A phenylalanine on a helix of the target, the EKC/KEOPS complex subunit CGI121 from Oomycota, lay against both helices of an 86-residue minibinder in the starting model. All structures and effects on binding described here were computational predictions, and none was measured.

Target sequence: MTLEKHTYALFGDRTLHVGYYTDVKNSPALRQGLLDKKFDVALLNAQLIVGPFQLHAAASRALLCDASGRLTTRSLHAELVFNMAGSRNVSESFKRFGVNDDTSSLVVCVFDADEAALKEMETLVEGMQLPFEELGSHLTDGDMKLIKKFYKISEQELTQSSLNSD

Starting binder sequence: SEEKKEELREERREVVRKTFKAMKKKAKKKLRKIEKEAEEAPPSDRERLQKKYIKLLRKMEKIQIKEPIRIQDKFGERFEELEEEE

The two are predicted to dock like this:
Amino acid sequence: MTLEKHTYALFGDRTLHVGYYTDVKNSPALRQGLLDKKFDVALLNAQLIVGPFQLHAAASRALLCDASGRLTTRSLHAELVFNMAGSRNVSESFKRFGVNDDTSSLVVCVFDADEAALKEMETLVEGMQLPFEELGSHLTDGDMKLIKKFYKISEQELTQSSLNSD
Amino acid sequence: SEEKKEELREERREVVRKTFKAMKKKAKKKLRKIEKEAEEAPPSDRERLQKKYIKLLRKMEKIQIKEPIRIQDKFGERFEELEEEE
């Protein structure tokens, strides 16, 4: 199964190739590969992702910041992960949306992939690939409890920041 | 009974699916409209339209978070009624 391609016409026709996977069996190797810089991709824990709109919002924001030279993180793929959480704390964002050793559902994303990058991506994840449109459709009641908890934390942070900033 | 509870859960899931389907259709139209506006707009408007596009995506994200929770809460009374009947 090939990766889906999304083109951001408003952002210079930049592209994002995505793959949504469940029953992932090699998350420790994926995490280690990122740490060892064997590949440059975004690996997102899908457990907390509510749907494609969330991913496209994070990606579009990353592309906007990249074009203006205002990335918060050191790379475009790290910026995508950072933007998923809505938190200004990079460590917290990666804790919530980054891949862990026990991650069983994930999304792999690569900006502006050439043919070699796509071939590498297509063999990277050992899992069952699902249509990207199904992202957020397979969340359990337990997953929804976690999302409900994290959403409230993000709202509290924004509200508290507004009150303190006068 | 558990059979009736599972039927209620299936009904809840179907309400969520229908709500999201309608929302996705409307959002897709609005997103494409912004893209077309940007194709015809002068360069000075591009960042404003980019921010408008991102703002719409974030609005849709918030709805995707909130609507299942709101629907789950509405079904809460019906689950309590089933428990009382037992």

That residue, target Phe53, was surrounded by binder Met23, Lys24, Ala27, Met60 and Gln64. The binder's second helix ran from target Leu10 and Phe11, past Phe53, to Tyr151 and Met144. Each variant was made from and compared with the template, meaning the best design up to that point. All mutations were in the binder.

What Gln64→Glu produced was essentially unaltered predicted binding. The glutamine rested against target Val50, Gly51 and Phe53. Glutamate kept these contacts, reached Pro52 and formed hydrogen bonds to the backbone of Phe53 and Gln54. The cost of stripping water from a charged group may have offset those bonds, and the mutation was not retained.

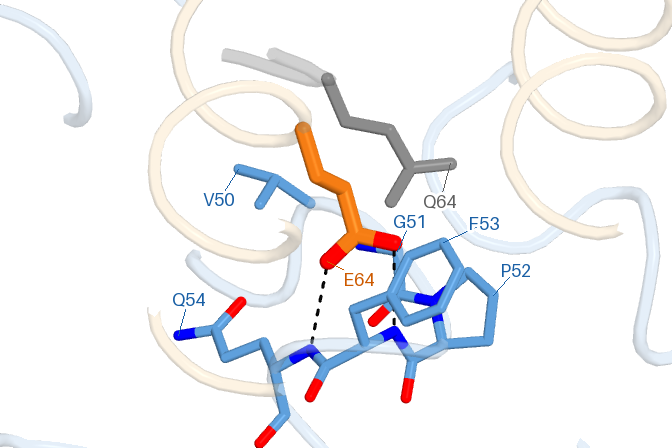
Gln64→Glu, with the old side chain in gray, the new one in orange and target Val50 through Gln54 in blue. Only one of the repeated predictions is pictured each time, with dashes for its possible hydrogen bonds; a bond that most other predictions lack is treated as absent in the text.

For the binder in complex with the target, Glu61→Lys with Gln64→Tyr was computed to be an affinity-neutral change. Lysine met target Gln54 as glutamate had, and tyrosine took over the contacts with target Val50, Gly51 and Phe53. A charge reversal and an aromatic ring were apparently accommodated together, and the template stood.

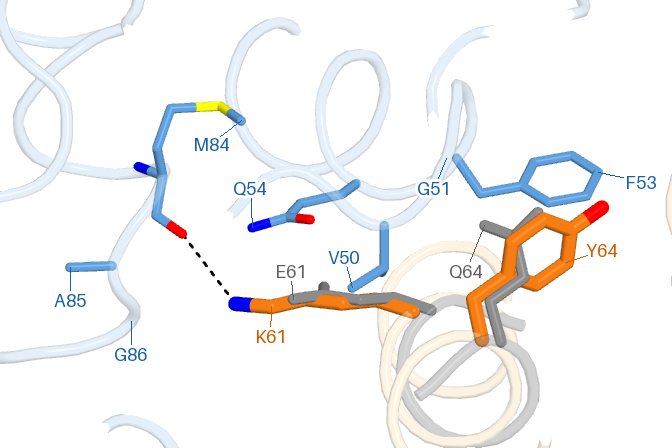
Glu61→Lys and Gln64→Tyr near target Val50, Gly51, Phe53 and Gln54.

The variant carrying Met60→Asn and Glu61→Phe was predicted to bind about as well as the template and was set aside. Asparagine, like methionine, touched target Phe53, while the new ring at position 61 added target Val50 and Phe53 to the existing Gln54 contact. Nonpolar surface gained at one position may have balanced that surrendered at the other.

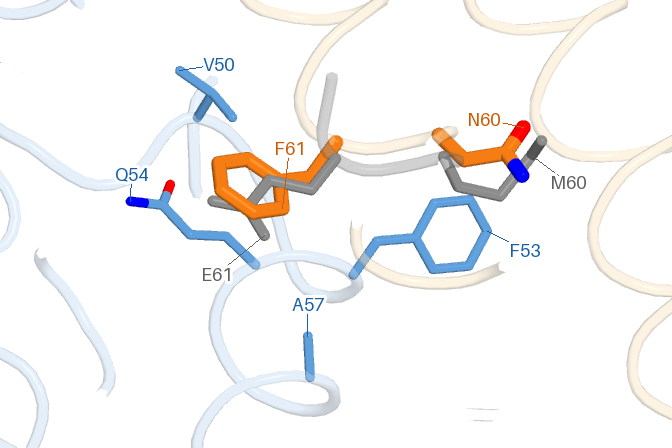
Met60→Asn and Glu61→Phe with target Val50, Phe53, Gln54 and Ala57.

Next came Lys24→Ala. It was predicted to help binding, and this variant became the template. Lysine had lain against target Phe53, which alanine only grazed, but binder Val16 and Phe20 gained contacts with target Ser137 and Gly136, respectively. Replacing a long, charged side chain with a small, helix-favoring one may have let the first helix settle against that target loop.

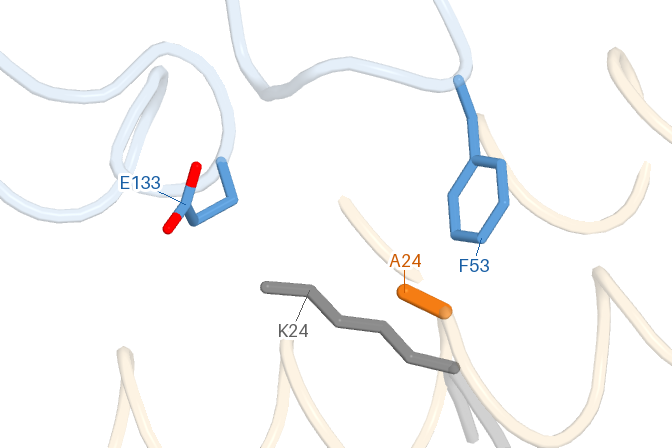
Lys24→Ala with target Phe53 and Glu133.

The paired mutations Ala24→Tyr and Gln64→Leu greatly reduced predicted affinity and were discarded. Tyrosine engaged target Phe53 more fully than alanine had, but binder Met23 lost its contact with that ring. Leucine kept target Phe53 while giving up Val50 and Gly51. Crowding at position 24 would fit the earlier benefit of alanine, although losing a polar group beside the target backbone at position 64 could also have been responsible.

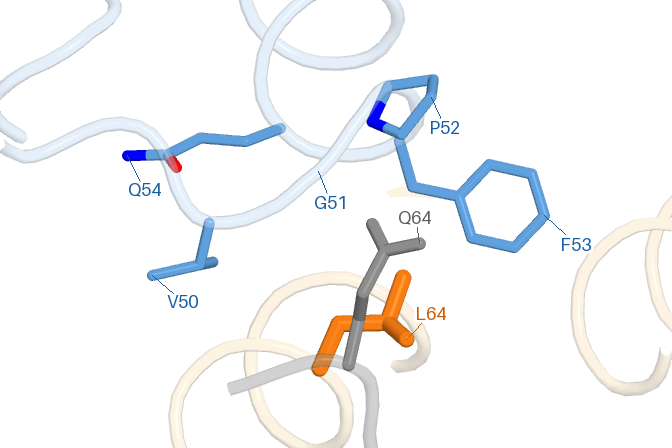
Gln64→Leu with target Val50 through Gln54.

For Ile54→Phe with Arg58→Phe, the computed effect on binding was neutral, leaving the template in place. The ring at position 54 met the same target residues as isoleucine: Phe11, Ser60, Arg61 and Leu64. Binder Arg58 had touched target Ala57 and hydrogen-bonded to the Asn83 backbone, whereas its replacement found no lasting partner. Those arginine contacts thus seemed either dispensable or compensated.

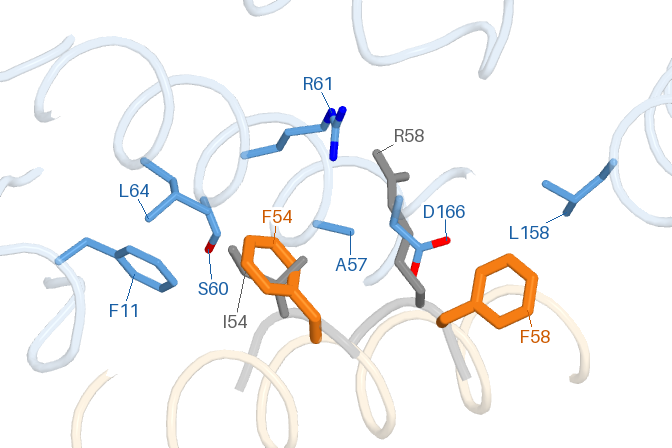
Ile54→Phe and Arg58→Phe with target residues including Phe11, Ala57, Ser60, Arg61 and Leu64.

What Gln64→Glu produced on the Ala24 template was, again, little change in predicted binding. The backbone hydrogen bonds to target Phe53 and Gln54 reappeared. Meanwhile, binder Arg58 lost target Ala57 and Asn83 and lay near the like charge of target Arg61, possibly cancelling any gain. Glutamine was kept.

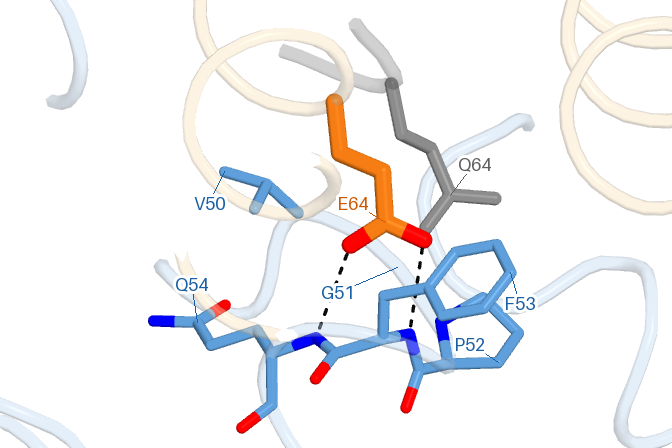
Gln64→Glu beside target Val50, Gly51, Pro52, Phe53 and Gln54.

Within the modelled complex, binder Tyr53→Phe was an affinity-neutral change and was not carried forward. Both rings leaned on target Leu10 and Phe11, suggesting that the tyrosine hydroxyl contributed little at this nonpolar patch.

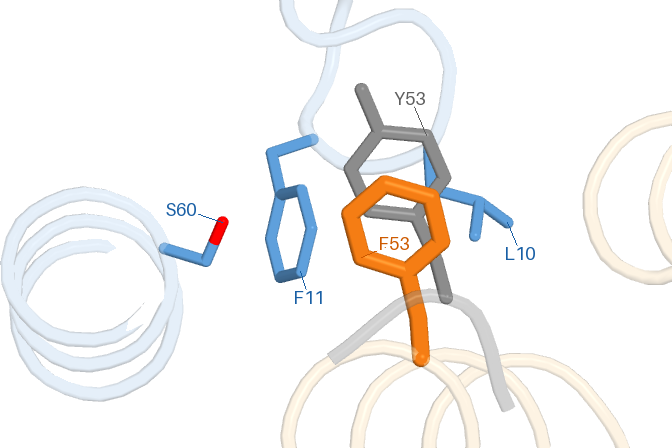
Binder Tyr53→Phe with target Leu10, Phe11 and Ser60.

The Leu49→Phe variant was expected to bind much as the template did and was not adopted. Leucine and phenylalanine each only brushed target Leu10, so the position was probably too peripheral for a larger side chain to bury useful surface.

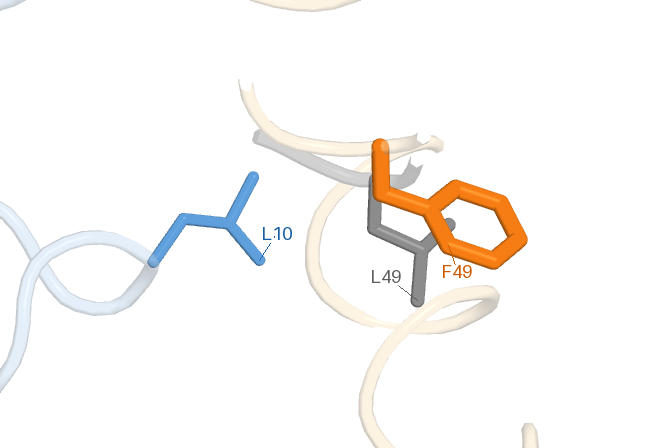
Leu49→Phe with target Leu10.

Another variant combined Tyr53→Arg and Ile65→Leu. It did not appreciably change predicted binding, and the template remained. Arginine kept target Leu10 but exchanged the Phe11 contact for a hydrogen bond to Ser60, while leucine met target Val50 and Tyr151 just as isoleucine had. Binder Gln50 and Ile54 also lost packing against target Leu10 and Phe11, respectively, losses that the new polar contact may have offset.

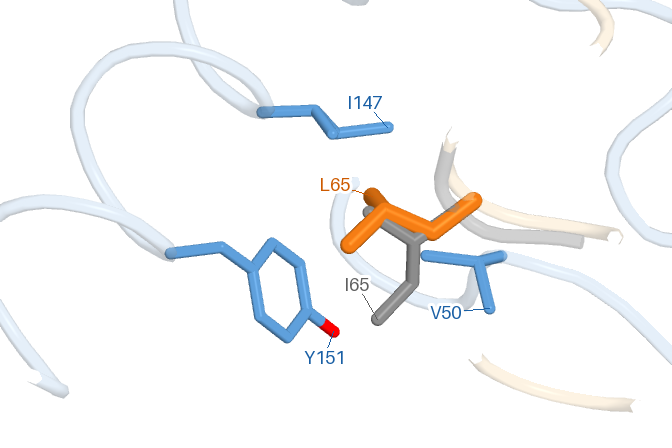
Ile65→Leu with target Val50, Ile147 and Tyr151.

The Arg12→Asn and Gln50→Asn mutations together reduced predicted affinity and were dropped. Arginine had formed a salt bridge with target Asp141, and asparagine made no persistent contact in its place. At position 50, the shorter amide still touched target Phe11 and Leu64 but lost both the packing and the backbone hydrogen bond with Leu10. Both replacements plausibly lacked the necessary reach, though their effects could not be separated.

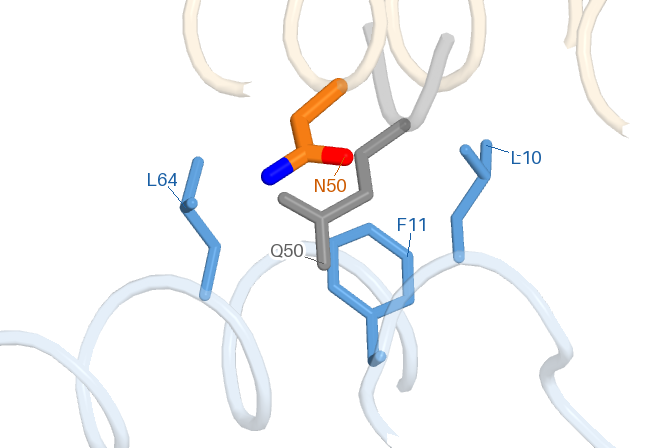
Gln50→Asn with target Leu10, Phe11 and Leu64.

For Met23→Leu with Lys51→Gln, the predicted effect was neutral for binding, and neither was retained. Leucine preserved methionine's nonpolar contact with target Phe53. Position 51 traded packing against target Leu64 for a hydrogen bond to target Arg61, in what appeared overall to be an even exchange.

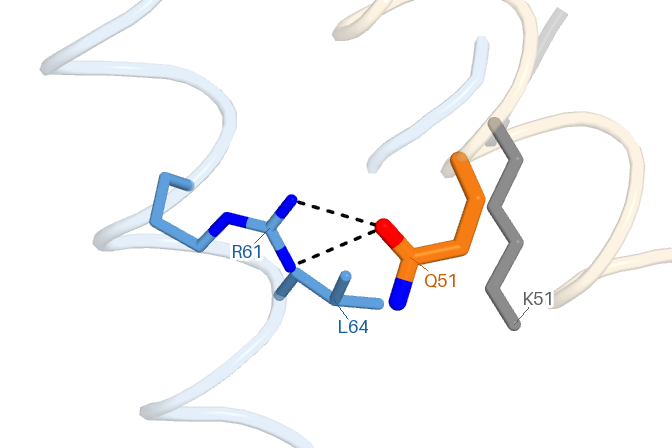
Lys51→Gln with target Arg61 and Leu64.

What Ile65→Leu and Gln72→Phe jointly produced was tighter predicted binding, and both entered the template. Leucine added target Ile153 to the contacts with Val50 and Tyr151. Where glutamine had touched only target Met144, phenylalanine spread across Leu139, Thr140, Asp141 and Met144, and binder Ile69 also reached that methionine. Fuller burial of this partly nonpolar surface was a likely explanation. The earlier neutral variant containing Leu65 pointed toward Phe72 as the main contributor, but neither mutation was examined alone.

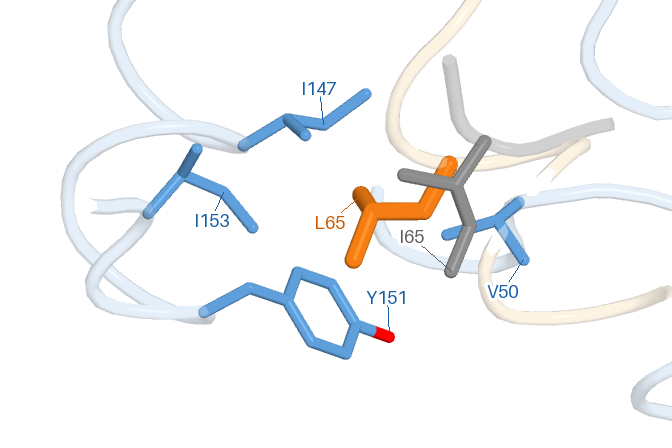
Ile65→Leu with target Val50, Ile147, Tyr151 and Ile153.

For the bound minibinder, Glu86→Asp was computed to be an affinity-neutral change and was not kept. Neither acid made a sustained target contact from this terminal loop position, so shortening the side chain presumably mattered little.

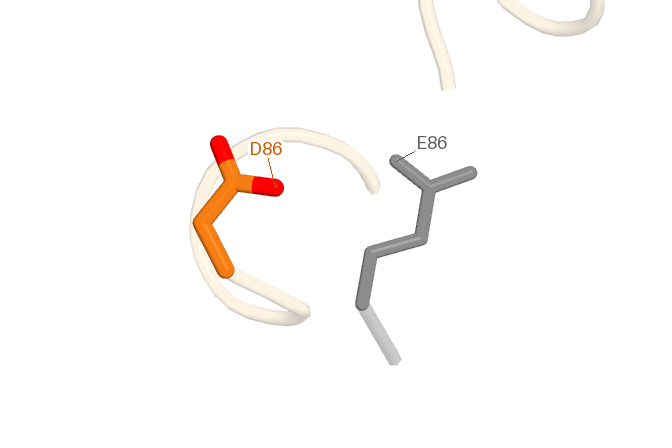
Glu86→Asp, with the old binder laid onto the new pose and no target residue near enough to draw.

The variant with Arg58→Asn and Phe72→Trp was predicted to bind the target worse and was rejected. Asparagine hydrogen-bonded to target Arg61 in place of arginine's contacts with Ala57 and Asn83. Tryptophan kept target Asp141 and Met144 but lost Leu139 and Thr140. The binder also shifted: its Arg13 gained a salt bridge to target Asp141, while its Val16 and Phe20 left the target loop around Ser137. Because Arg58 had been replaced earlier without a net penalty, a poor fit of the larger indole seemed plausible, although asparagine could have contributed.

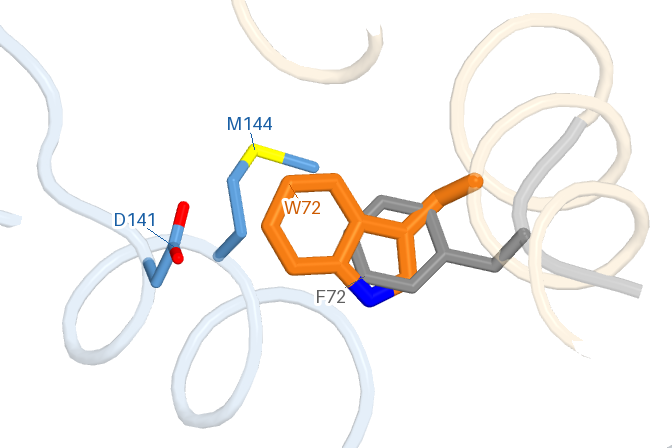
Phe72→Trp with target Asp141 and Met144, the old binder laid onto the new pose.

Phe20→Lys was then paired with Gln64→Glu. The pair left predicted binding about the same, and the template was unchanged. Phenylalanine had rested on target Gly136 and Ser137, whereas lysine hydrogen-bonded to the backbone of target Val50 and Gly136. Glutamate again bonded to the backbone of target Phe53 and Gln54. As before, the added bonds may only have repaid the cost of desolvating charged groups.

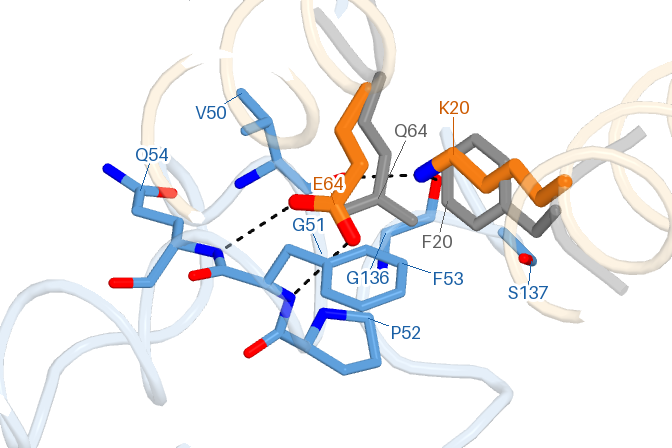
Phe20→Lys and Gln64→Glu with target Val50 through Gln54, Gly136 and Ser137.

The best design overall carried Lys24→Ala, Ile65→Leu and Gln72→Phe. It was predicted to bind far better than the starting design, and its interface was modelled with confidence.

Final binder sequence: SEEKKEELREERREVVRKTFKAMAKKAKKKLRKIEKEAEEAPPSDRERLQKKYIKLLRKMEKIQLKEPIRIFDKFGERFEELEEEE

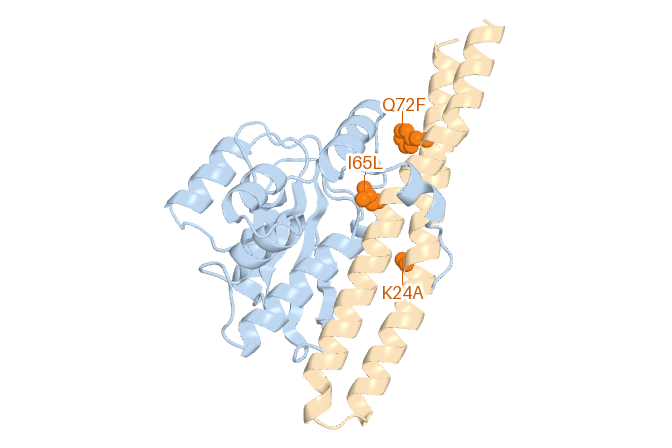
The final complex, with the target in pale blue, the binder in pale orange and side chains that differ from the start as orange spheres.

Taken together, the predictions favored a binder that covered three regions of the target. Around target Phe53, they favored a small residue at binder position 24, within a surround of Met23, Ala27, Met60 and Gln64. At target Leu10 and Phe11, the preferred design used Gln50, long enough to reach the backbone, alongside packing from the more tolerant binder positions 53 and 54. Across target Leu139, Met144, Tyr151 and Ile153, the predictions favored binder Leu65 together with Phe72, supported by Ile69 and flanked by the salt bridge from binder Arg12 to target Asp141.

They disfavored three combinations: tyrosine at 24 with leucine at 64, short amides at both 12 and 50, and tryptophan at 72 with asparagine at 58. Extra backbone hydrogen bonds from charged side chains and changes at the periphery brought no predicted gain. The predictions instead favored nonpolar side chains sized to the surface they faced.